Let us begin with an arginine. It sat on a helix of our target, a YlxR domain-containing protein from Microbacteriaceae, and in the starting model acidic side chains from both chains of an antibody Fv gathered around it. Nothing here was measured; every structure and outcome was predicted.

The target sequence: MVPVRTCVACRERAARTELLRVVVHEDRLVVDDRAVLPGRGAWVHPTVHCLDRAVTRGFLLRALRVSGKPDISPLENRLKKLMDN

The starting antibody: VH: EVQLLESGGGLVQPGGSLRLSCAASGFTLSKYEMSWVRQAPGKGLEWVSSIDGGSGDTYYADSVKGRFTISRDNSKNTLYLQMNSLRAEDTAVYYCARWRMLLLSSGGDFQVWGQGTTVTVSS VL: QAVLTQPASLSASPGASASLTCTLRSGINVAYNFIYWYQQKPGSPPQYLLRYYSDSLKQQGSGVPSRFSGSKDASANAGILLISGLQSEDEADYYCMIDLGIDDVFGGGTKLTVL

I will prefix heavy- and light-chain residues with H: and L:, numbered sequentially along each chain, and leave target residues bare. Our arginine was Arg57, and its salt-bridge partners were H:Glu33, L:Asp99 and L:Asp104. Each round mutated the working design, meaning the best one so far.

Round one, L:Tyr53Thr + L:Leu100Lys, was strongly disfavored by the calculation and gave no reliable pose. In CDR-L2, the tyrosine had rested against Leu61 and Ser67 and hydrogen-bonded to the Val66 backbone, whereas the leucine had no steady contact. Threonine probably lacked the reach, though lysine beside an arginine-rich surface may also have hurt.

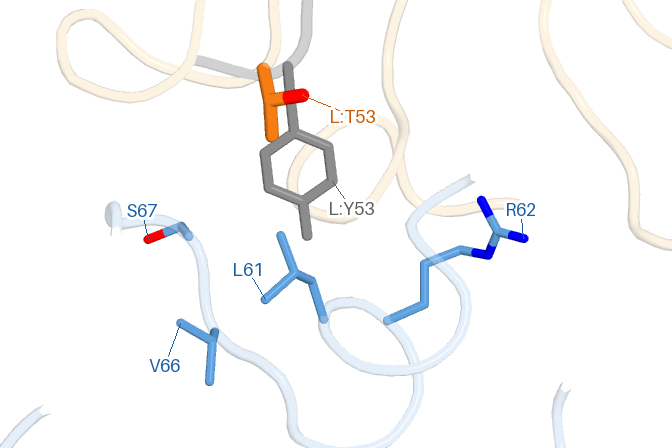
L:Tyr53Thr near Leu61, Val66 and Ser67, with the old side chain gray, the new one orange and target residues blue. Each close-up shows one of several predicted models, with close polar atoms joined by dashes; the discussion ignores those that don't recur across predictions.

Round two, H:Arg100Glu + H:Leu103Pro, was predicted to be very harmful, and the antibody could not be placed confidently. Glutamate removed a like charge beside Arg57. But the CDR-H3 leucine had covered Val55, Thr56 and Leu79, with a backbone hydrogen bond to Asp52, and proline may have distorted that loop.

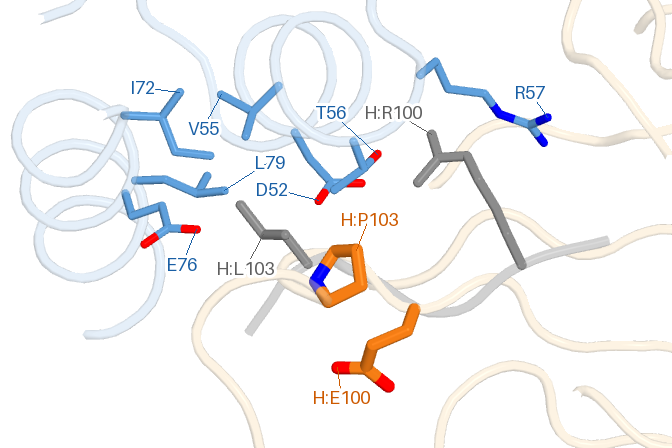
H:Arg100Glu + H:Leu103Pro near Asp52, Val55, Thr56, Arg57 and Leu79.

In round three, H:Leu104Phe + L:Phe34Val + L:Asp99Leu gave a far poorer predicted binder, with no dependable pose. H:Leu104 had touched Leu79 and Met83, while L:Phe34 and L:Asp99 had both lain against Arg57. Stripping a ring and a countercharge from that arginine was a plausible cause, although no mutation was isolated.

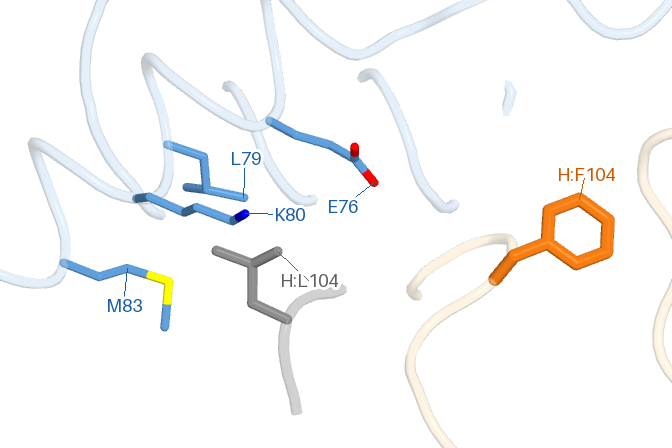
H:Leu104Phe, laid onto the earlier pose, near Leu79, Lys80 and Met83.

Round four, H:Asp52Ser, was predicted to be harmless but no improvement, so the aspartate stayed. Serine still touched His49, while giving up the hydrogen bond to it and the salt bridge to Arg53. Apparently those CDR-H2 bonds contributed little overall, as often happens when water competes for polar groups.

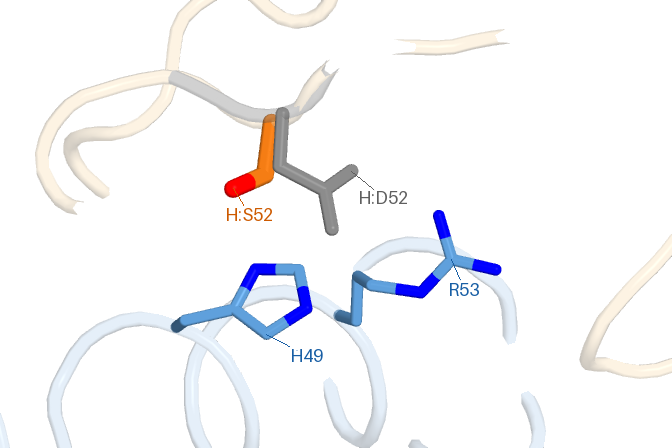
H:Asp52Ser beside His49 and Arg53.

The calculation strongly disfavored round five, L:Ser54Lys + L:Asp99Tyr, and found no convincing complex. The serine had only grazed Ser67, but the CDR-L3 aspartate had paired with Arg57 and touched Phe59. As in round three, suspicion fell on the lost acid, without proof.

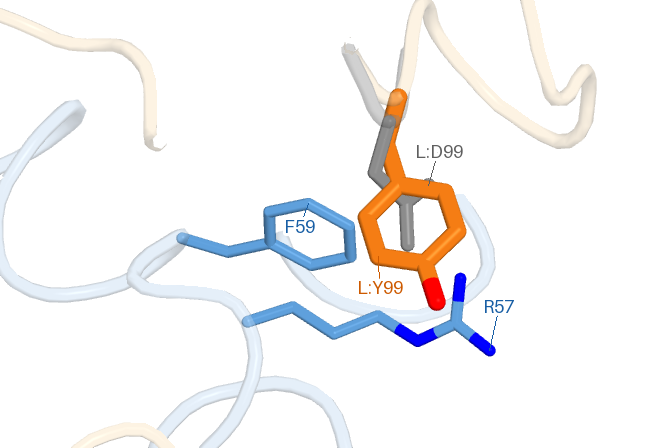
L:Asp99Tyr, laid onto the earlier pose, beside Arg57 and Phe59.

Round six, H:Ser55Glu + L:Leu57Asn, was predicted to be helpful and became the working design. Asparagine touched Lys69 as leucine had, and glutamate found no steady partner where serine had brushed His49, so the local contacts did not explain the gain. Elsewhere, H:Trp99 replaced H:Arg100 against Arg57, and H:Leu102 met Val55 and took over the backbone bond to Asp52 from H:Leu103.

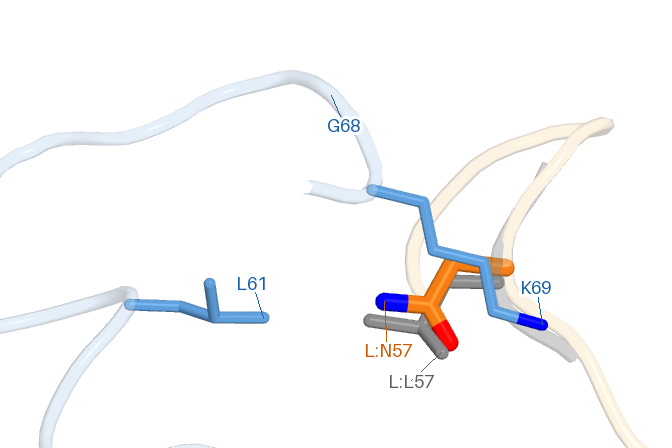
L:Leu57Asn near Leu61, Gly68 and Lys69.

In round seven, H:Asp57Val gave a better predicted binder and was kept. The aspartate had made no steady contact; valine settled against His49, and nearby H:Tyr59 reached Arg53, although H:Asp52 lost its hydrogen bond to His49. A small nonpolar group seemed to suit the histidine ring.

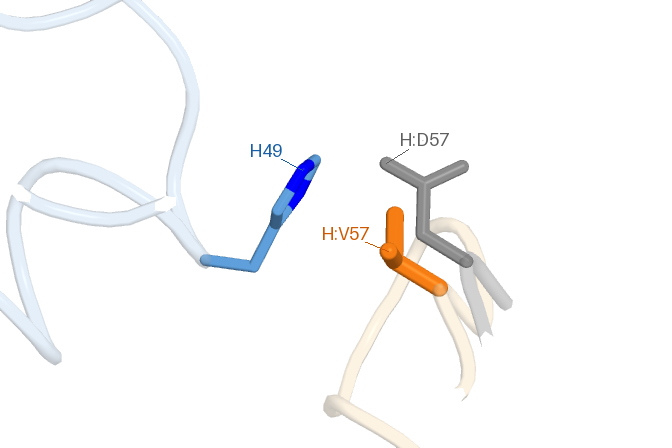
H:Asp57Val beside His49.

Round eight, L:Ser56Tyr, was disfavored by the calculation. Serine had skimmed Gly68 and Lys69, and the much larger tyrosine merely skimmed Lys69. The ring gained no real packing on this loop, but such light contacts left the decline unexplained.

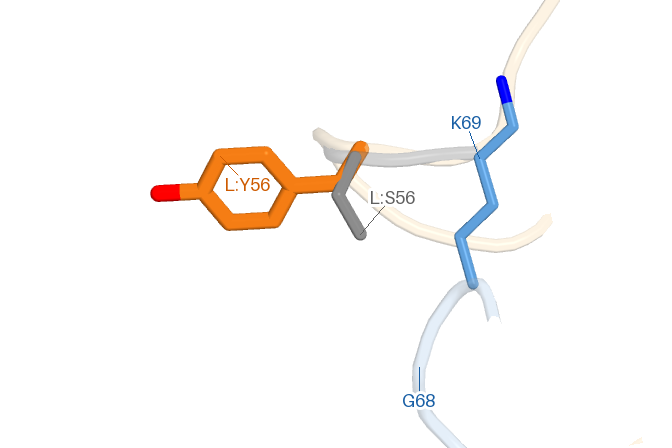
L:Ser56Tyr near Gly68 and Lys69.

With H:Glu33Ile + H:Trp99Asp + L:Asn33Trp, the round-nine variant was expected to be a much weaker binder, and its pose was uncertain. The glutamate had bridged Arg53 and Arg57, the tryptophan had leaned on Arg57, and the asparagine had hydrogen-bonded to Arg62. Each mutation replaced an arginine's partner, so any could have been responsible.

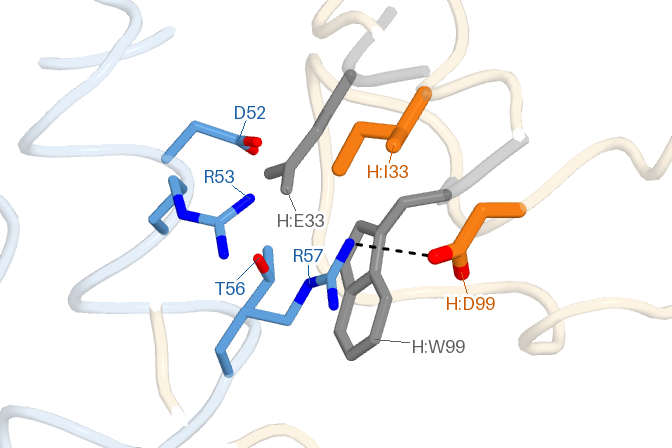
H:Glu33Ile + H:Trp99Asp near Asp52, Arg53, Thr56 and Arg57.

Round ten, L:Gly101Arg, was predicted to be harmful. The CDR-L3 glycine's backbone hydrogen bond to Arg53 disappeared, and the new arginine lay against Arg11 and close to Arg62. Repulsion between positive charges was the natural reading.

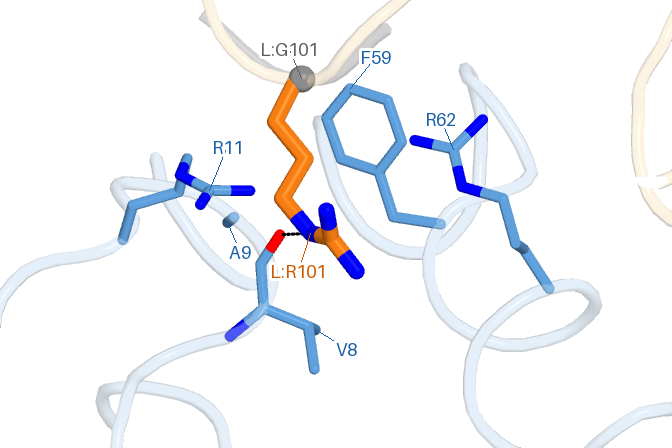
L:Gly101Arg near Arg11, Phe59 and Arg62.

Round eleven tried H:Leu103Pro alone and gave a poorer predicted binder. By then the leucine lay on Lys80 and Met83; proline met Asp52 and Leu79 instead, and H:Asp52 lost its salt bridge to Arg53. The short, rigid ring probably fitted this helical face less well than leucine's longer side chain.

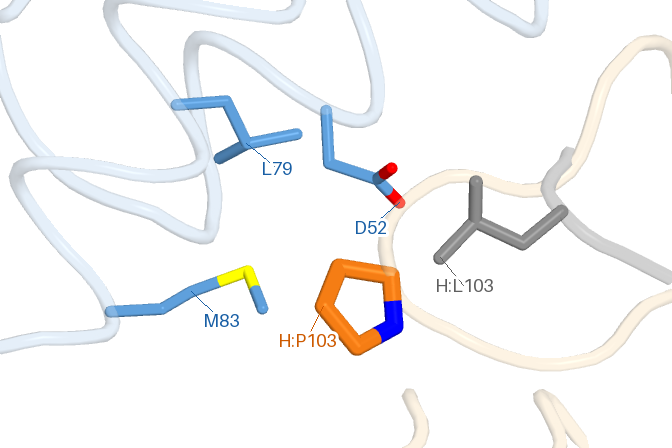
H:Leu103Pro near Asp52, Leu79 and Met83, with the old binder laid onto the new pose.

The calculation favored round twelve, H:Gly54Tyr + H:Leu104Asp + L:Gly101Glu, and all three mutations were carried forward. Tyrosine covered hydrophobic Val48 and Met83, where glycine had offered nothing. L:Glu101 traded the backbone bond to Arg53 for contact with Arg11, bringing a complementary charge, while H:104 had no steady contact before or after. Meanwhile H:Glu55 hydrogen-bonded to the backbone of Val48 and His49, and H:Leu103 reached Glu76. The credit could not be divided.

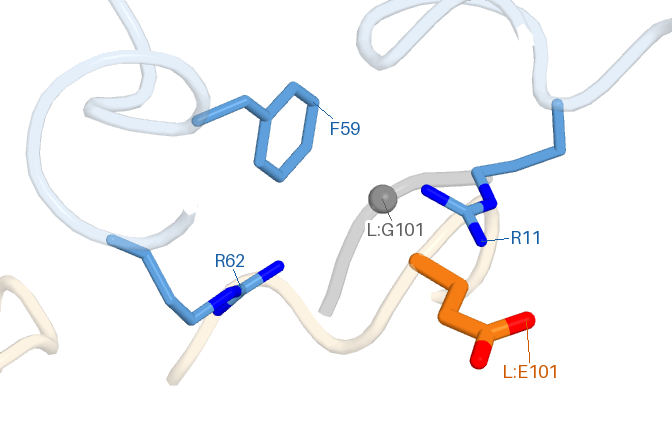
L:Gly101Glu near Arg11, Phe59 and Arg62.

In round thirteen, H:Glu55Gln + H:Leu103Gly was expected to make a weaker binder. Glutamine preserved the bonds to the Val48 and His49 backbone, though a further hydrogen bond to His49 vanished. Glycine abandoned the leucine's packing against Glu76, Leu79 and Lys80. That looked like the larger loss, but either mutation could have contributed.

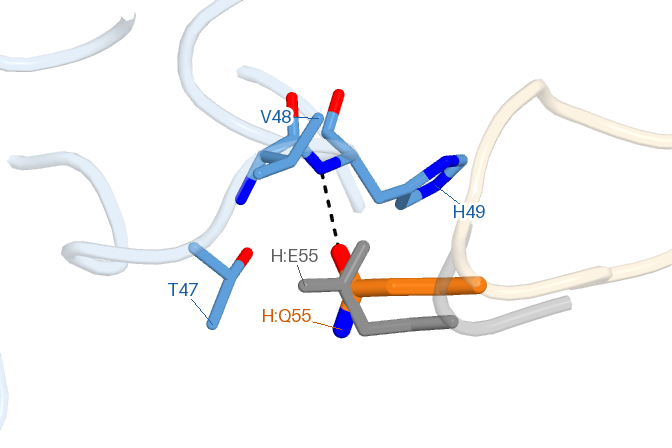
H:Glu55Gln near Thr47, Val48 and His49.

Round fourteen, H:Leu103Pro + L:Glu101Asp, was predicted to be very harmful. Proline kept Leu79 and Lys80 and exchanged Glu76 for Met83, while aspartate still touched Arg11. These modest shifts hardly explained so large a drop. Proline had already been disfavored alone, and the shorter acid may have added to the cost.

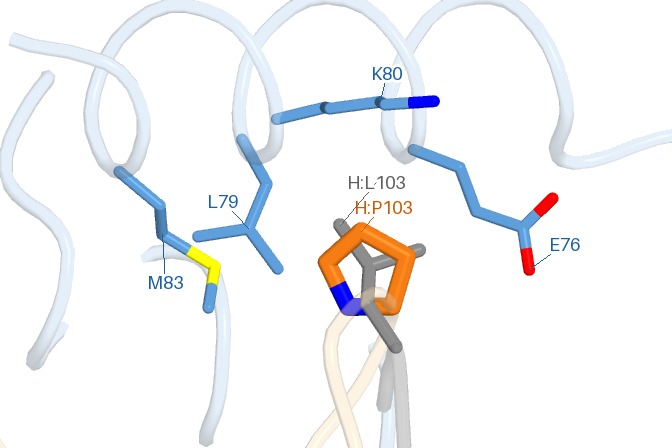
H:Leu103Pro near Glu76, Leu79, Lys80 and Met83.

Round fifteen, H:Met101Phe + L:Asp104Pro, gave a better predicted binder and was adopted. Methionine had touched only Asp52; phenylalanine also reached Val48, Leu79 and Met83, a hydrophobic patch well suited to a ring. Proline surrendered a salt bridge and only grazed Arg57, while L:Glu101 gained a salt bridge with Arg11 and a backbone hydrogen bond to Arg62. The new contacts may have outweighed the lost bridge, or that bridge may have mattered little.

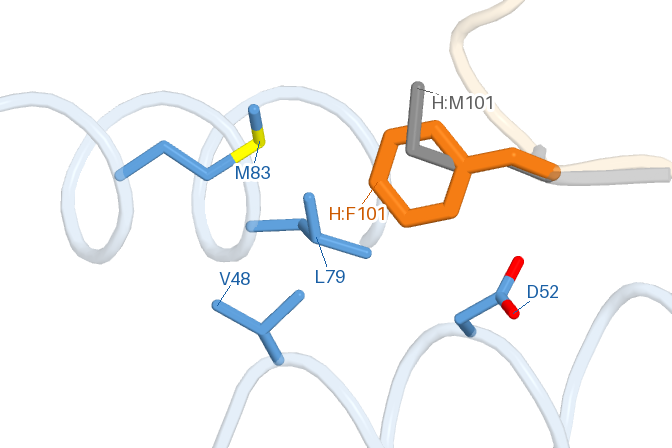
H:Met101Phe near Val48, Asp52, Leu79 and Met83.

That design was the best overall, a far better predicted binder than the start, with a confidently modelled interface. It carried H:Gly54Tyr + H:Ser55Glu + H:Asp57Val + H:Met101Phe + H:Leu104Asp + L:Leu57Asn + L:Gly101Glu + L:Asp104Pro.

Its sequence: VH: EVQLLESGGGLVQPGGSLRLSCAASGFTLSKYEMSWVRQAPGKGLEWVSSIDGYEGVTYYADSVKGRFTISRDNSKNTLYLQMNSLRAEDTAVYYCARWRFLLDSSGGDFQVWGQGTTVTVSS VL: QAVLTQPASLSASPGASASLTCTLRSGINVAYNFIYWYQQKPGSPPQYLLRYYSDSNKQQGSGVPSRFSGSKDASANAGILLISGLQSEDEADYYCMIDLEIDPVFGGGTKLTVL

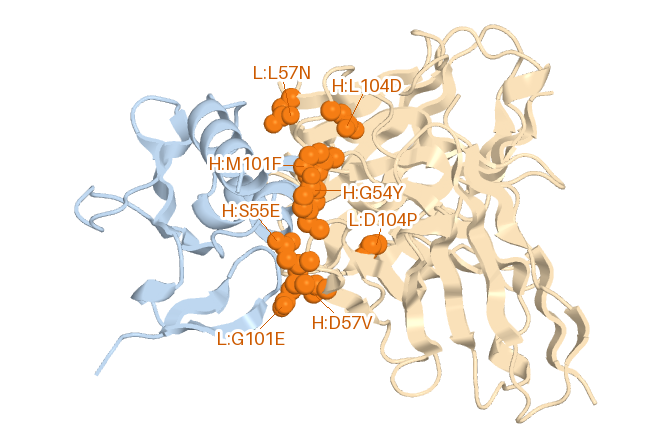
The final complex, with the target pale blue, the binder pale orange and side chains that differ from the start as orange spheres.

So what did this target want? Around its arginines, the predictions favored acids supported by aromatic rings: H:Glu33 for Arg53 and Arg57, L:Asp99 for Arg57, L:Glu101 for Arg11, and H:Trp99 and L:Phe34 against Arg57. Along the helical surface around Val48, Val55, Leu79 and Met83, they favored large hydrophobic groups, supplied by H:Tyr54, H:Phe101, H:Leu102 and H:Leu103. His49 was served by nonpolar H:Val57 and hydrogen-bonding H:Glu55, while L:Tyr53 spanned Leu61 and the neighboring loop. Of the adopted mutations, only the valine was tested alone.

The predictions disfavored arginine at L:101, tyrosine at L:56 and proline at H:103, as well as combinations that put glycine at H:103 or removed H:Glu33, L:Asp99 or L:Tyr53. Yet the salt bridges of H:Asp52 and L:Asp104 appeared expendable. The favored binder kept selected acids facing the arginines and covered the neighboring hydrophobic surface generously.